Biochemist: The target is an SKP1-like protein from Pentapetalae.

Target sequence: MSSTRKITLKSSDGETFEVDEAVALESQTIKHMIEDDCADSGIPLPNVTSKILAKVIEYCKKHVDAAAAEEKPNEDELKSWDSEFVKVDQATLFDLILAANYLNIKNLLDLTCQTVADMIKGKTPEEIRKTFNIKNDFSPEEEEEVRRENQWAFE

Starting minibinder: QPYFFFHPYYGDPELGYKARALLAIIFALFFEIRNHFPDLDEKIKKRLFSFLDSLEEKVINGKKDELNKIKQDLEFIIEFLNEVESQ

This is the structural model for those sequences.
Amino acid sequence: MSSTRKITLKSSDGETFEVDEAVALESQTIKHMIEDDCADSGIPLPNVTSKILAKVIEYCKKHVDAAAAEEKPNEDELKSWDSEFVKVDQATLFDLILAANYLNIKNLLDLTCQTVADMIKGKTPEEIRKTFNIKNDFSPEEEEEVRRENQWAFE
Amino acid sequence: QPYFFFHPYYGDPELGYKARALLAIIFALFFEIRNHFPDLDEKIKKRLFSFLDSLEEKVINGKKDELNKIKQDLEFIIEFLNEVESQ
Repeated sequence: MSSTRKITLKSSDGETFEVDEAVALESQTIKHMIEDDCADSGIPLPNVTSKILAKVIEYCKKHVDAAAAEEKPNEDELKSWDSEFVKVDQATLFDLILAANYLNIKNLLDLTCQTVADMIKGKTPEEIRKTFNIKNDFSPEEEEEVRRENQWAFE
Repeated sequence: QPYFFFHPYYGDPELGYKARALLAIIFALFFEIRNHFPDLDEKIKKRLFSFLDSLEEKVINGKKDELNKIKQDLEFIIEFLNEVESQ
């Protein structure tokens, strides 16, 4: 069964993901672990949360499926899909860059780095400072989540 | 790998976000200089890459007192690249 199998990935927060081996091989880091025969009990990814790993898997699966299509993939269609894929909030975009770097997924790293570079192009130093300091005080979602998680205990 | 859960800033969410943002920006600047400044002098590119490597190491090694200085250094690089591009 060495030619086709499922690979189990374990995110830093404990969620498991089962993916086709071809999808897992898009990561050179994971490829190395598979080649070292370290995949049978699942590959722990201590640096990637389940939220980010789900998005990484989505990207890799799309590109594997496009490469496996009976016709050569339409580069414009895949580029359009990539453009929509990176329409995410800034924190998610940064974490995708870091995950792509850790997992050594060159095309994802290039895509996400270009996206950040486009965000900073042409901005004044003041605009750049504002852009990169926005998340330091409160995320409304984080504040609401903490409140929600504990609110039922007071009722 | 150490900058998600083993990063020294992880126990402080605000500093953890700042460190991750700085690393992401550093990676984006490596990419930008490599791919979108073909006419920039190669000695200047090499110095910029060496400078970015130094900043990456400082963020990874967890010198939190230097985060504002690292941010200012990155802003300098961005301003320099914007000046080059506008010419």

Every structure and binding outcome here is computed by a model, not measured.

What do F4T and L23I do together?

Structural biologist: The variant is predicted to bind worse. Phe4, in the binder's opening loop, rests against the target's Leu98, whereas threonine finds no lasting partner. In helix 1, Ile23 meets Leu98 more fully than leucine does. Neither edit can be blamed separately, and the starting design remains the incumbent.

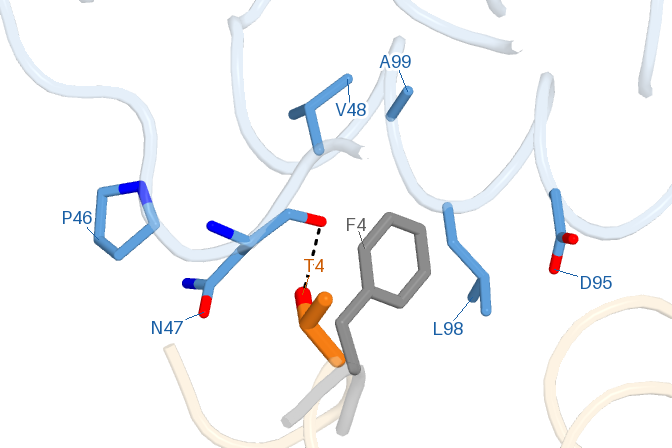
F4T near the target's Pro46, Asn47 and Leu98, with the old side chain gray, the new one orange and target residues blue. Here and below, any dashes link polar atoms that lie close in one sampled model; some don't hold up in repeat predictions, and the text doesn't count them.

Biochemist: What about K18S, in helix 1?

Structural biologist: Predicted binding is essentially unchanged. Neither lysine nor serine keeps hold of the target here, and the incumbent stays.

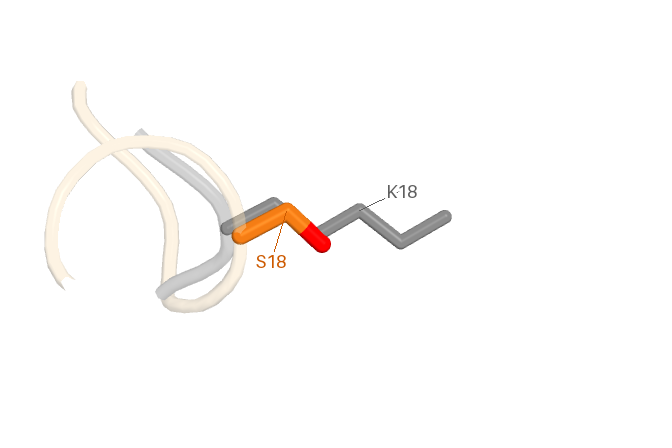
K18S in superposition, with no target residue close enough to draw.

Biochemist: And F31T, further along that helix?

Structural biologist: It is computed to be unfavorable. The binder's Phe31 spans the target's Asp110, Cys113 and Gln114, while threonine reaches only Cys113. A small polar side chain probably leaves this patch poorly covered, despite a new salt bridge from the binder's Arg34 to Asp110.

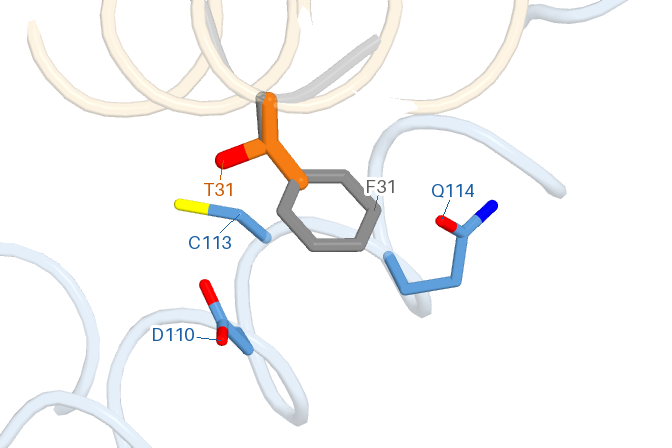
F31T in superposition beside the target's Asp110, Cys113 and Gln114.

Biochemist: How does A28F fare?

Structural biologist: Predicted binding is sharply reduced. The binder's Ala28 fits against the target's Cys113 and Val116, and with phenylalanine the model cannot place the binder reliably. The likely reason is that a ring has no room where the helices come so close.

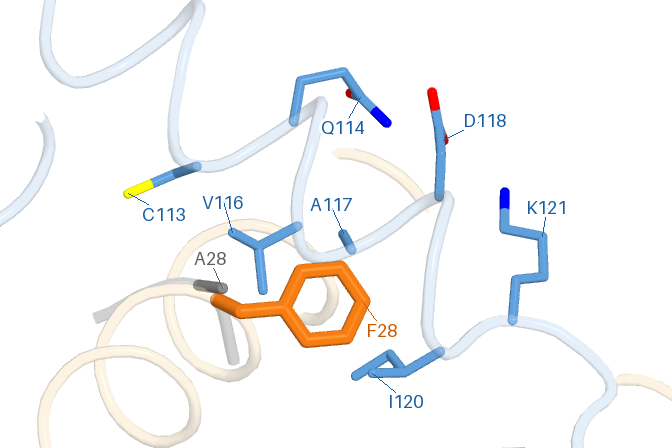
A28F overlaid on the earlier pose, near the target's Cys113, Val116 and Ala117.

Biochemist: What happens with Y3M and N68D?

Structural biologist: This variant is predicted to bind better and becomes the incumbent. The binder's Tyr3 grazes the target's Asn101 and Tyr102, and methionine grazes only Tyr102. Position 68, in helix 3, has no regular partner before or after. These contacts don't explain the gain.

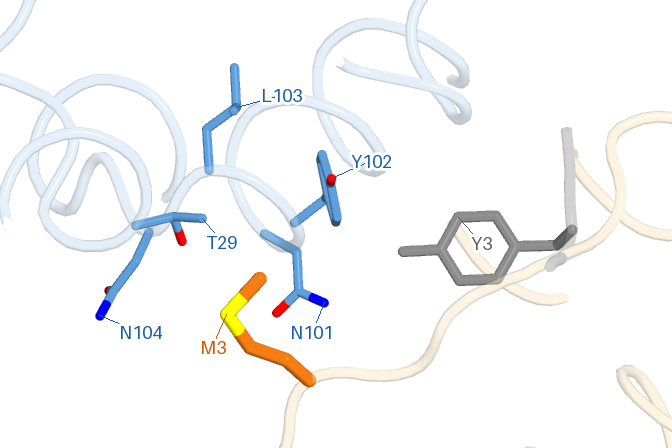
Y3M in superposition near the target's Asn101 and Tyr102.

Biochemist: What about F31L with E79K?

Structural biologist: The pair is computed to be strongly unfavorable, yielding no dependable complex. The binder gives up the ring covering the target's Asp110, Cys113 and Gln114, and reverses a helix 3 charge beside the target's Pro125. Either could contribute.

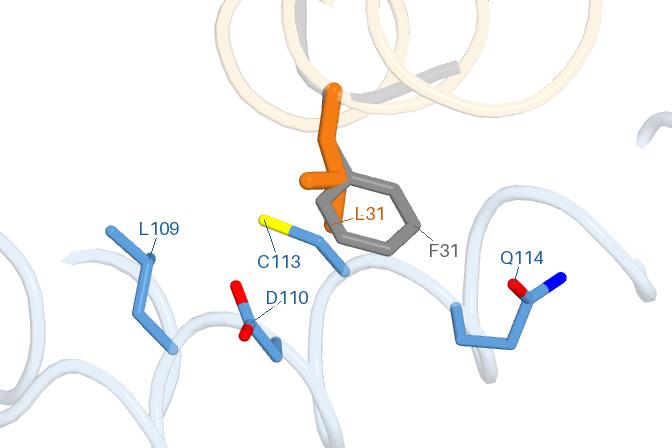
F31L overlaid on the earlier pose, beside the target's Asp110, Cys113 and Gln114.

Biochemist: And E32K with E85L?

Structural biologist: Predicted binding is greatly reduced, and the binder's placement becomes uncertain. Its Glu32 lies against the target's Ala117 and forms a salt bridge with Lys121, which the binder's Glu85 also brushes. Removing both acids and putting a positive charge near that lysine plausibly turns attraction into repulsion.

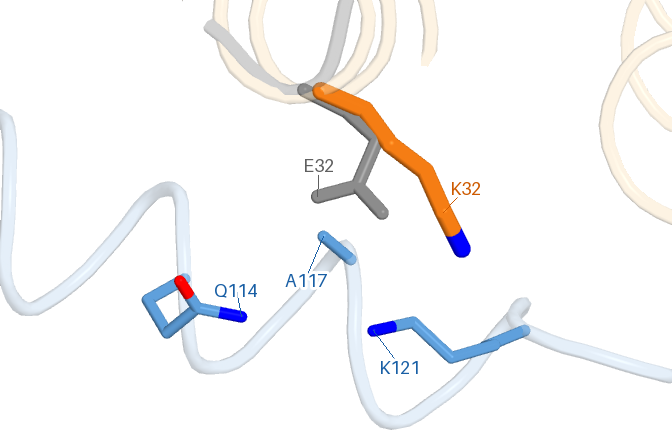
E32K overlaid on the earlier pose, near the target's Gln114, Ala117 and Lys121.

Biochemist: How does K18S behave now that the binder carries Met3 and Asp68?

Structural biologist: Here it is predicted to bind worse. Neither side chain holds on to the target, so direct contacts offer no explanation, although the binder's pose moves. An edit that is neutral in one background need not be in another.

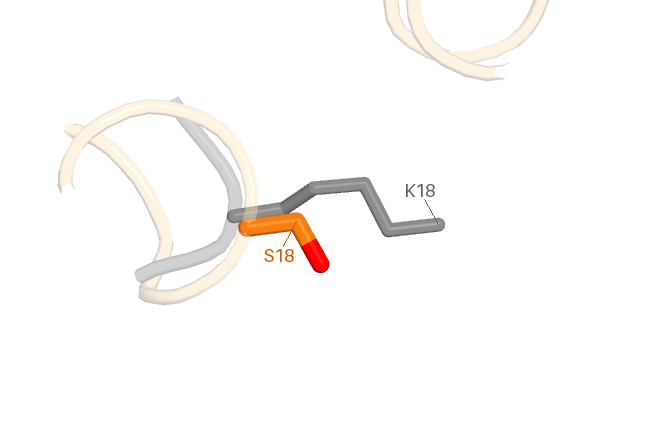
K18S in superposition, with no target residue within drawing range.

Biochemist: What does Q72V do, in helix 3?

Structural biologist: Predicted binding is improved, making this the incumbent. Glutamine has no settled partner, but valine nestles against the target's Phe138, Glu143 and Val146. The binder's Leu48 also reaches the target's Phe154, and its Glu79 gains a salt bridge with Arg147. A compact hydrophobic side chain seems to help the target's C-terminal region settle against the binder.

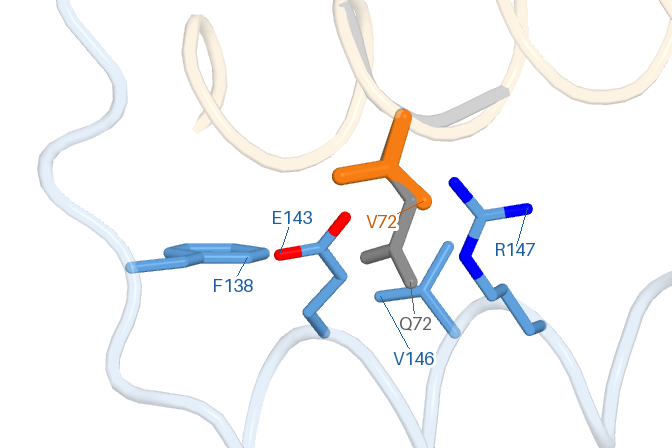
Q72V in superposition among the target's Phe138, Glu143, Val146 and Arg147.

Biochemist: And F4M with K71N?

Structural biologist: They are computed to be favorable, and both join the incumbent. Met4 loses the contact phenylalanine has by now with the target's Pro46. In helix 3, Asn71 keeps lysine's hydrogen bond to the target's Asn136, gives up Ile134, and removes a positive charge near Arg129. The binder's Lys18 and Asp68 also gain hydrogen bonds to Asn136. This variant alone cannot divide the credit.

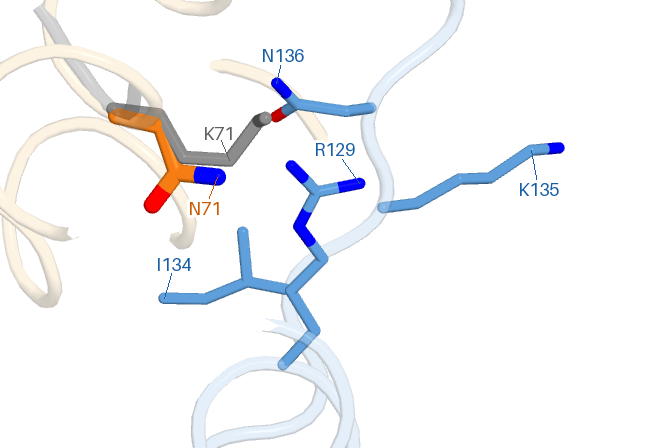
K71N beside the target's Arg129, Ile134, Lys135 and Asn136.

Biochemist: What about N71K by itself?

Structural biologist: The reversal is predicted to bind worse, which isolates a benefit from Asn71. Lysine still bonds to the target's Asn136 but again lies near Arg129, and the binder's Lys18 loses its hydrogen bonds to the target's Lys135 backbone and Asn136. A short, neutral amide probably suits this loop because it bonds without repelling the arginine.

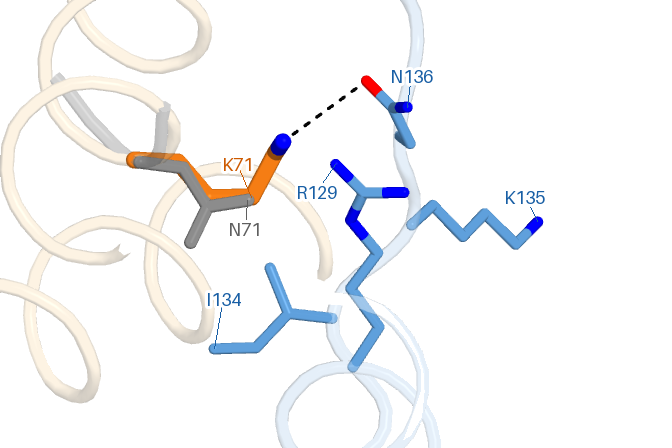
N71K with the target's Arg129, Ile134, Lys135 and Asn136.

Biochemist: How do F6L and K69F fare?

Structural biologist: Predicted binding falls steeply. Phe6, in the binder's loop, contacts the target's Asn47 and Leu98, while leucine only skims Asn47. In helix 3, Phe69 meets the target's Phe138 and Val146 just as lysine does. The binder's Lys18 also loses its bond to Asn136. Lost packing at position 6 is a plausible cause, but it isn't isolated.

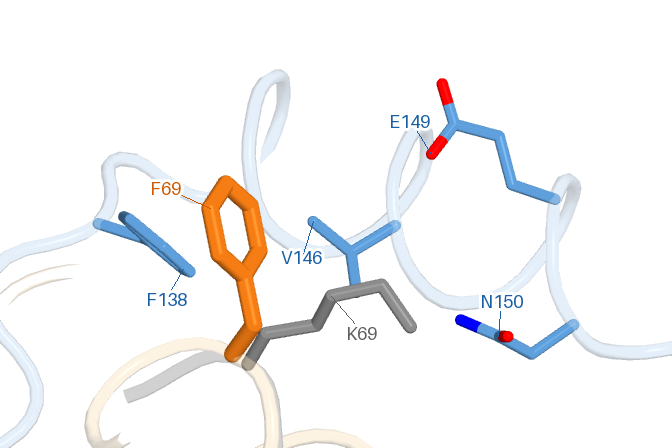
K69F near the target's Phe138, Val146, Glu149 and Asn150.

Biochemist: What if A21L accompanies N71K?

Structural biologist: That combination is computed to be unfavorable. In helix 1, Leu21 keeps alanine's contacts with the target's Phe94 and Ile134 and adds Phe132, while Lys71 again approaches the target's Arg129. N71K is unfavorable alone, so we learn only that leucine doesn't rescue it.

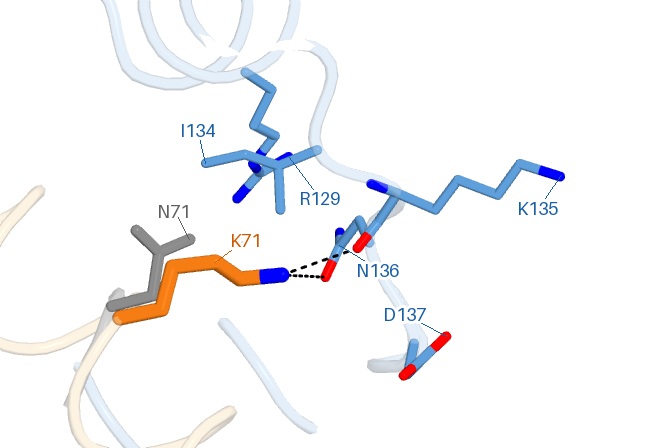
N71K alongside the target's Arg129 and loop residues Ile134 to Asp137.

Biochemist: And I25V with D68V?

Structural biologist: The variant is predicted to bind much worse. Shortening the binder's Ile25 keeps the target's Phe132 but loses Ile120. The binder's Asp68, though near the like-charged Asp137, has hydrogen bonds involving the target's Asn136 and Asp137; valine retains only contact with Phe138. The binder's Lys18 and Asn71 lose their bonds to Asn136 too. Thinner packing and a disrupted polar network may both matter.

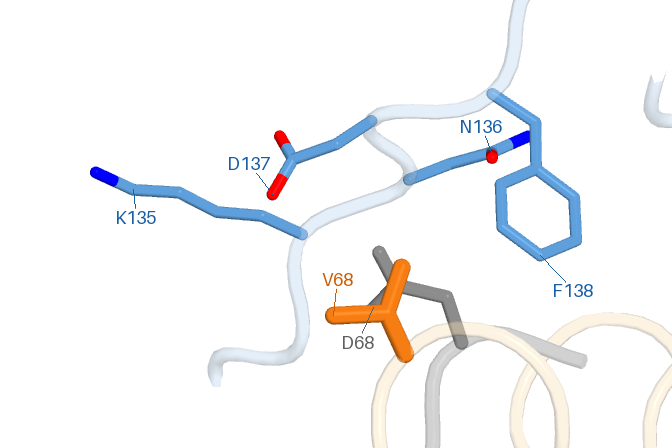
D68V beside the target's Lys135, Asn136, Asp137 and Phe138.

Biochemist: What does F51L do, in helix 2?

Structural biologist: Predicted binding stays about level, so the incumbent holds. Leucine lies against the target's Asn150 as phenylalanine does, suggesting that a ring is dispensable here.

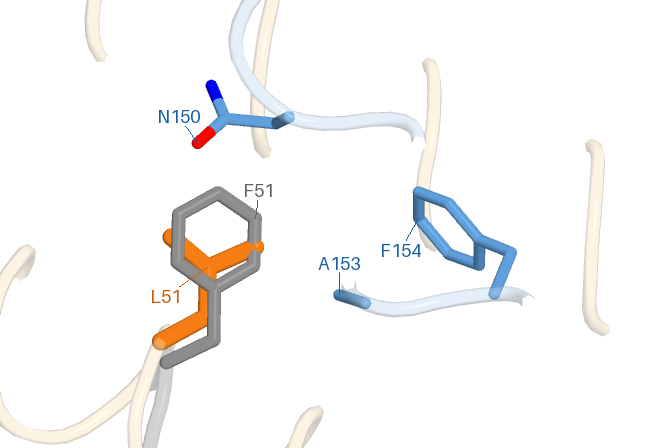
F51L near the target's Asn150, Ala153 and Phe154.

Biochemist: And Y17D together with F51L?

Structural biologist: They are computed to be highly unfavorable. The binder's Tyr17 covers the target's Ala91, Phe94 and Asn133 and hydrogen-bonds to the Phe132 backbone. Aspartate keeps none of this, and Leu51 now only grazes the target's Asn150. Since F51L alone is neutral, the likely cause is a short acid replacing a ring on a largely nonpolar patch.

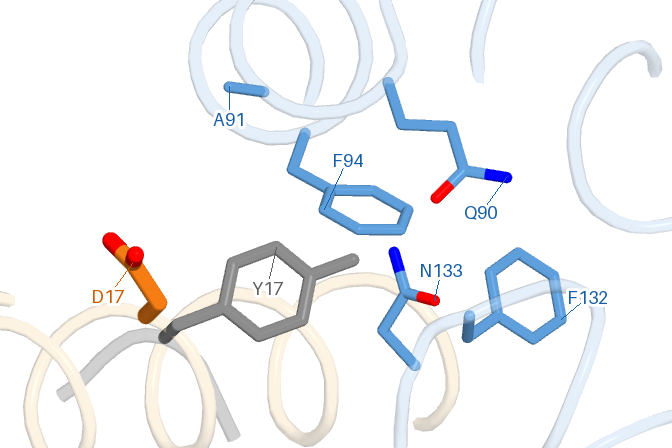
Y17D near the target's Ala91, Phe94, Phe132 and Asn133.

Biochemist: What about L48D with D65N?

Structural biologist: Predicted binding is drastically reduced, with no trustworthy pose. Leu48, in binder helix 2, leans on the target's Phe154, while Asp65, in helix 3, hardly meets the target's Phe138. Swapping a hydrophobic partner for a charge is the more suspicious change, though neither is tested alone.

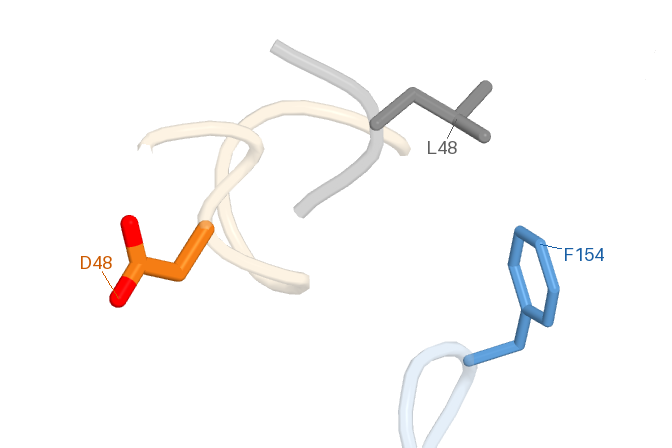
L48D overlaid on the earlier pose, beside the target's Phe154.

Biochemist: How do F31I and E85I fare?

Structural biologist: This variant is predicted to bind far worse. Ile31, like threonine earlier, reaches only the target's Cys113, so hydrophobicity apparently doesn't replace the ring's breadth. Ile85 loses glutamate's faint contact with the target's Lys121, and the binder's Arg34 comes near the target's like-charged Lys106. The edits' shares can't be separated.

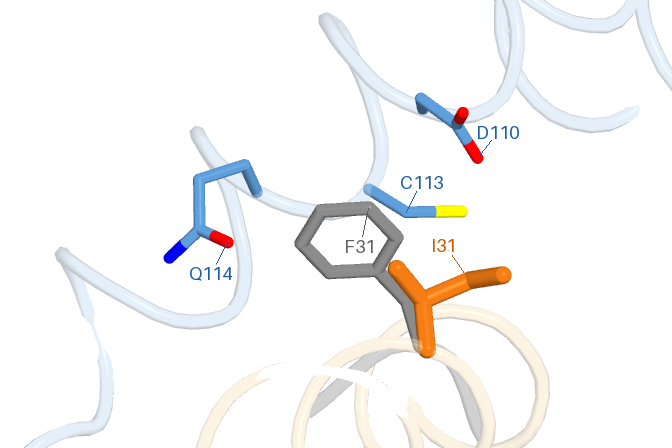
F31I beside the target's Asp110, Cys113 and Gln114.

Biochemist: Which design is best overall?

Structural biologist: The incumbent carrying Y3M, F4M, N68D, K71N and Q72V. It is predicted to bind far better than the start, with a confidently modelled interface.

Final sequence: QPMMFFHPYYGDPELGYKARALLAIIFALFFEIRNHFPDLDEKIKKRLFSFLDSLEEKVINGKKDELDKINVDLEFIIEFLNEVESQ

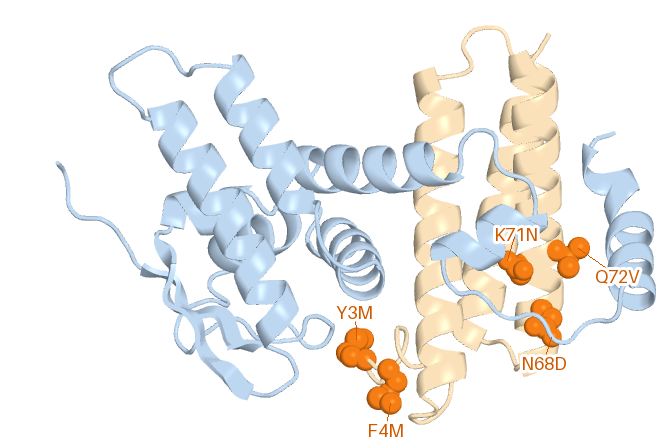
The final complex, with the target pale blue, the binder pale orange and side chains that differ from the start as orange spheres.

Biochemist: So what does this target want from a binder?

Structural biologist: The predictions favor a mostly hydrophobic helix 1 along the target's surface from Phe94 to Ile120, with broad aromatics at binder positions 17 and 31 and a small residue at 28. In helix 3, they favor a compact hydrophobe at 72 against the target's Val146 and a neutral hydrogen-bonding residue at 71 beside Asn136. Binder position 51 accepts leucine or phenylalanine.

Paired edits suggest, less firmly, keeping the binder's Phe6, Ile25 and Leu48 for packing, Glu32 near the target's Lys121, and Asp68 in the polar network around the target's Asn136. The predictions argue against bulk at binder position 28, smaller side chains at 31, an acid at 17, and positive charge facing the target's Arg129 or, probably, Lys121.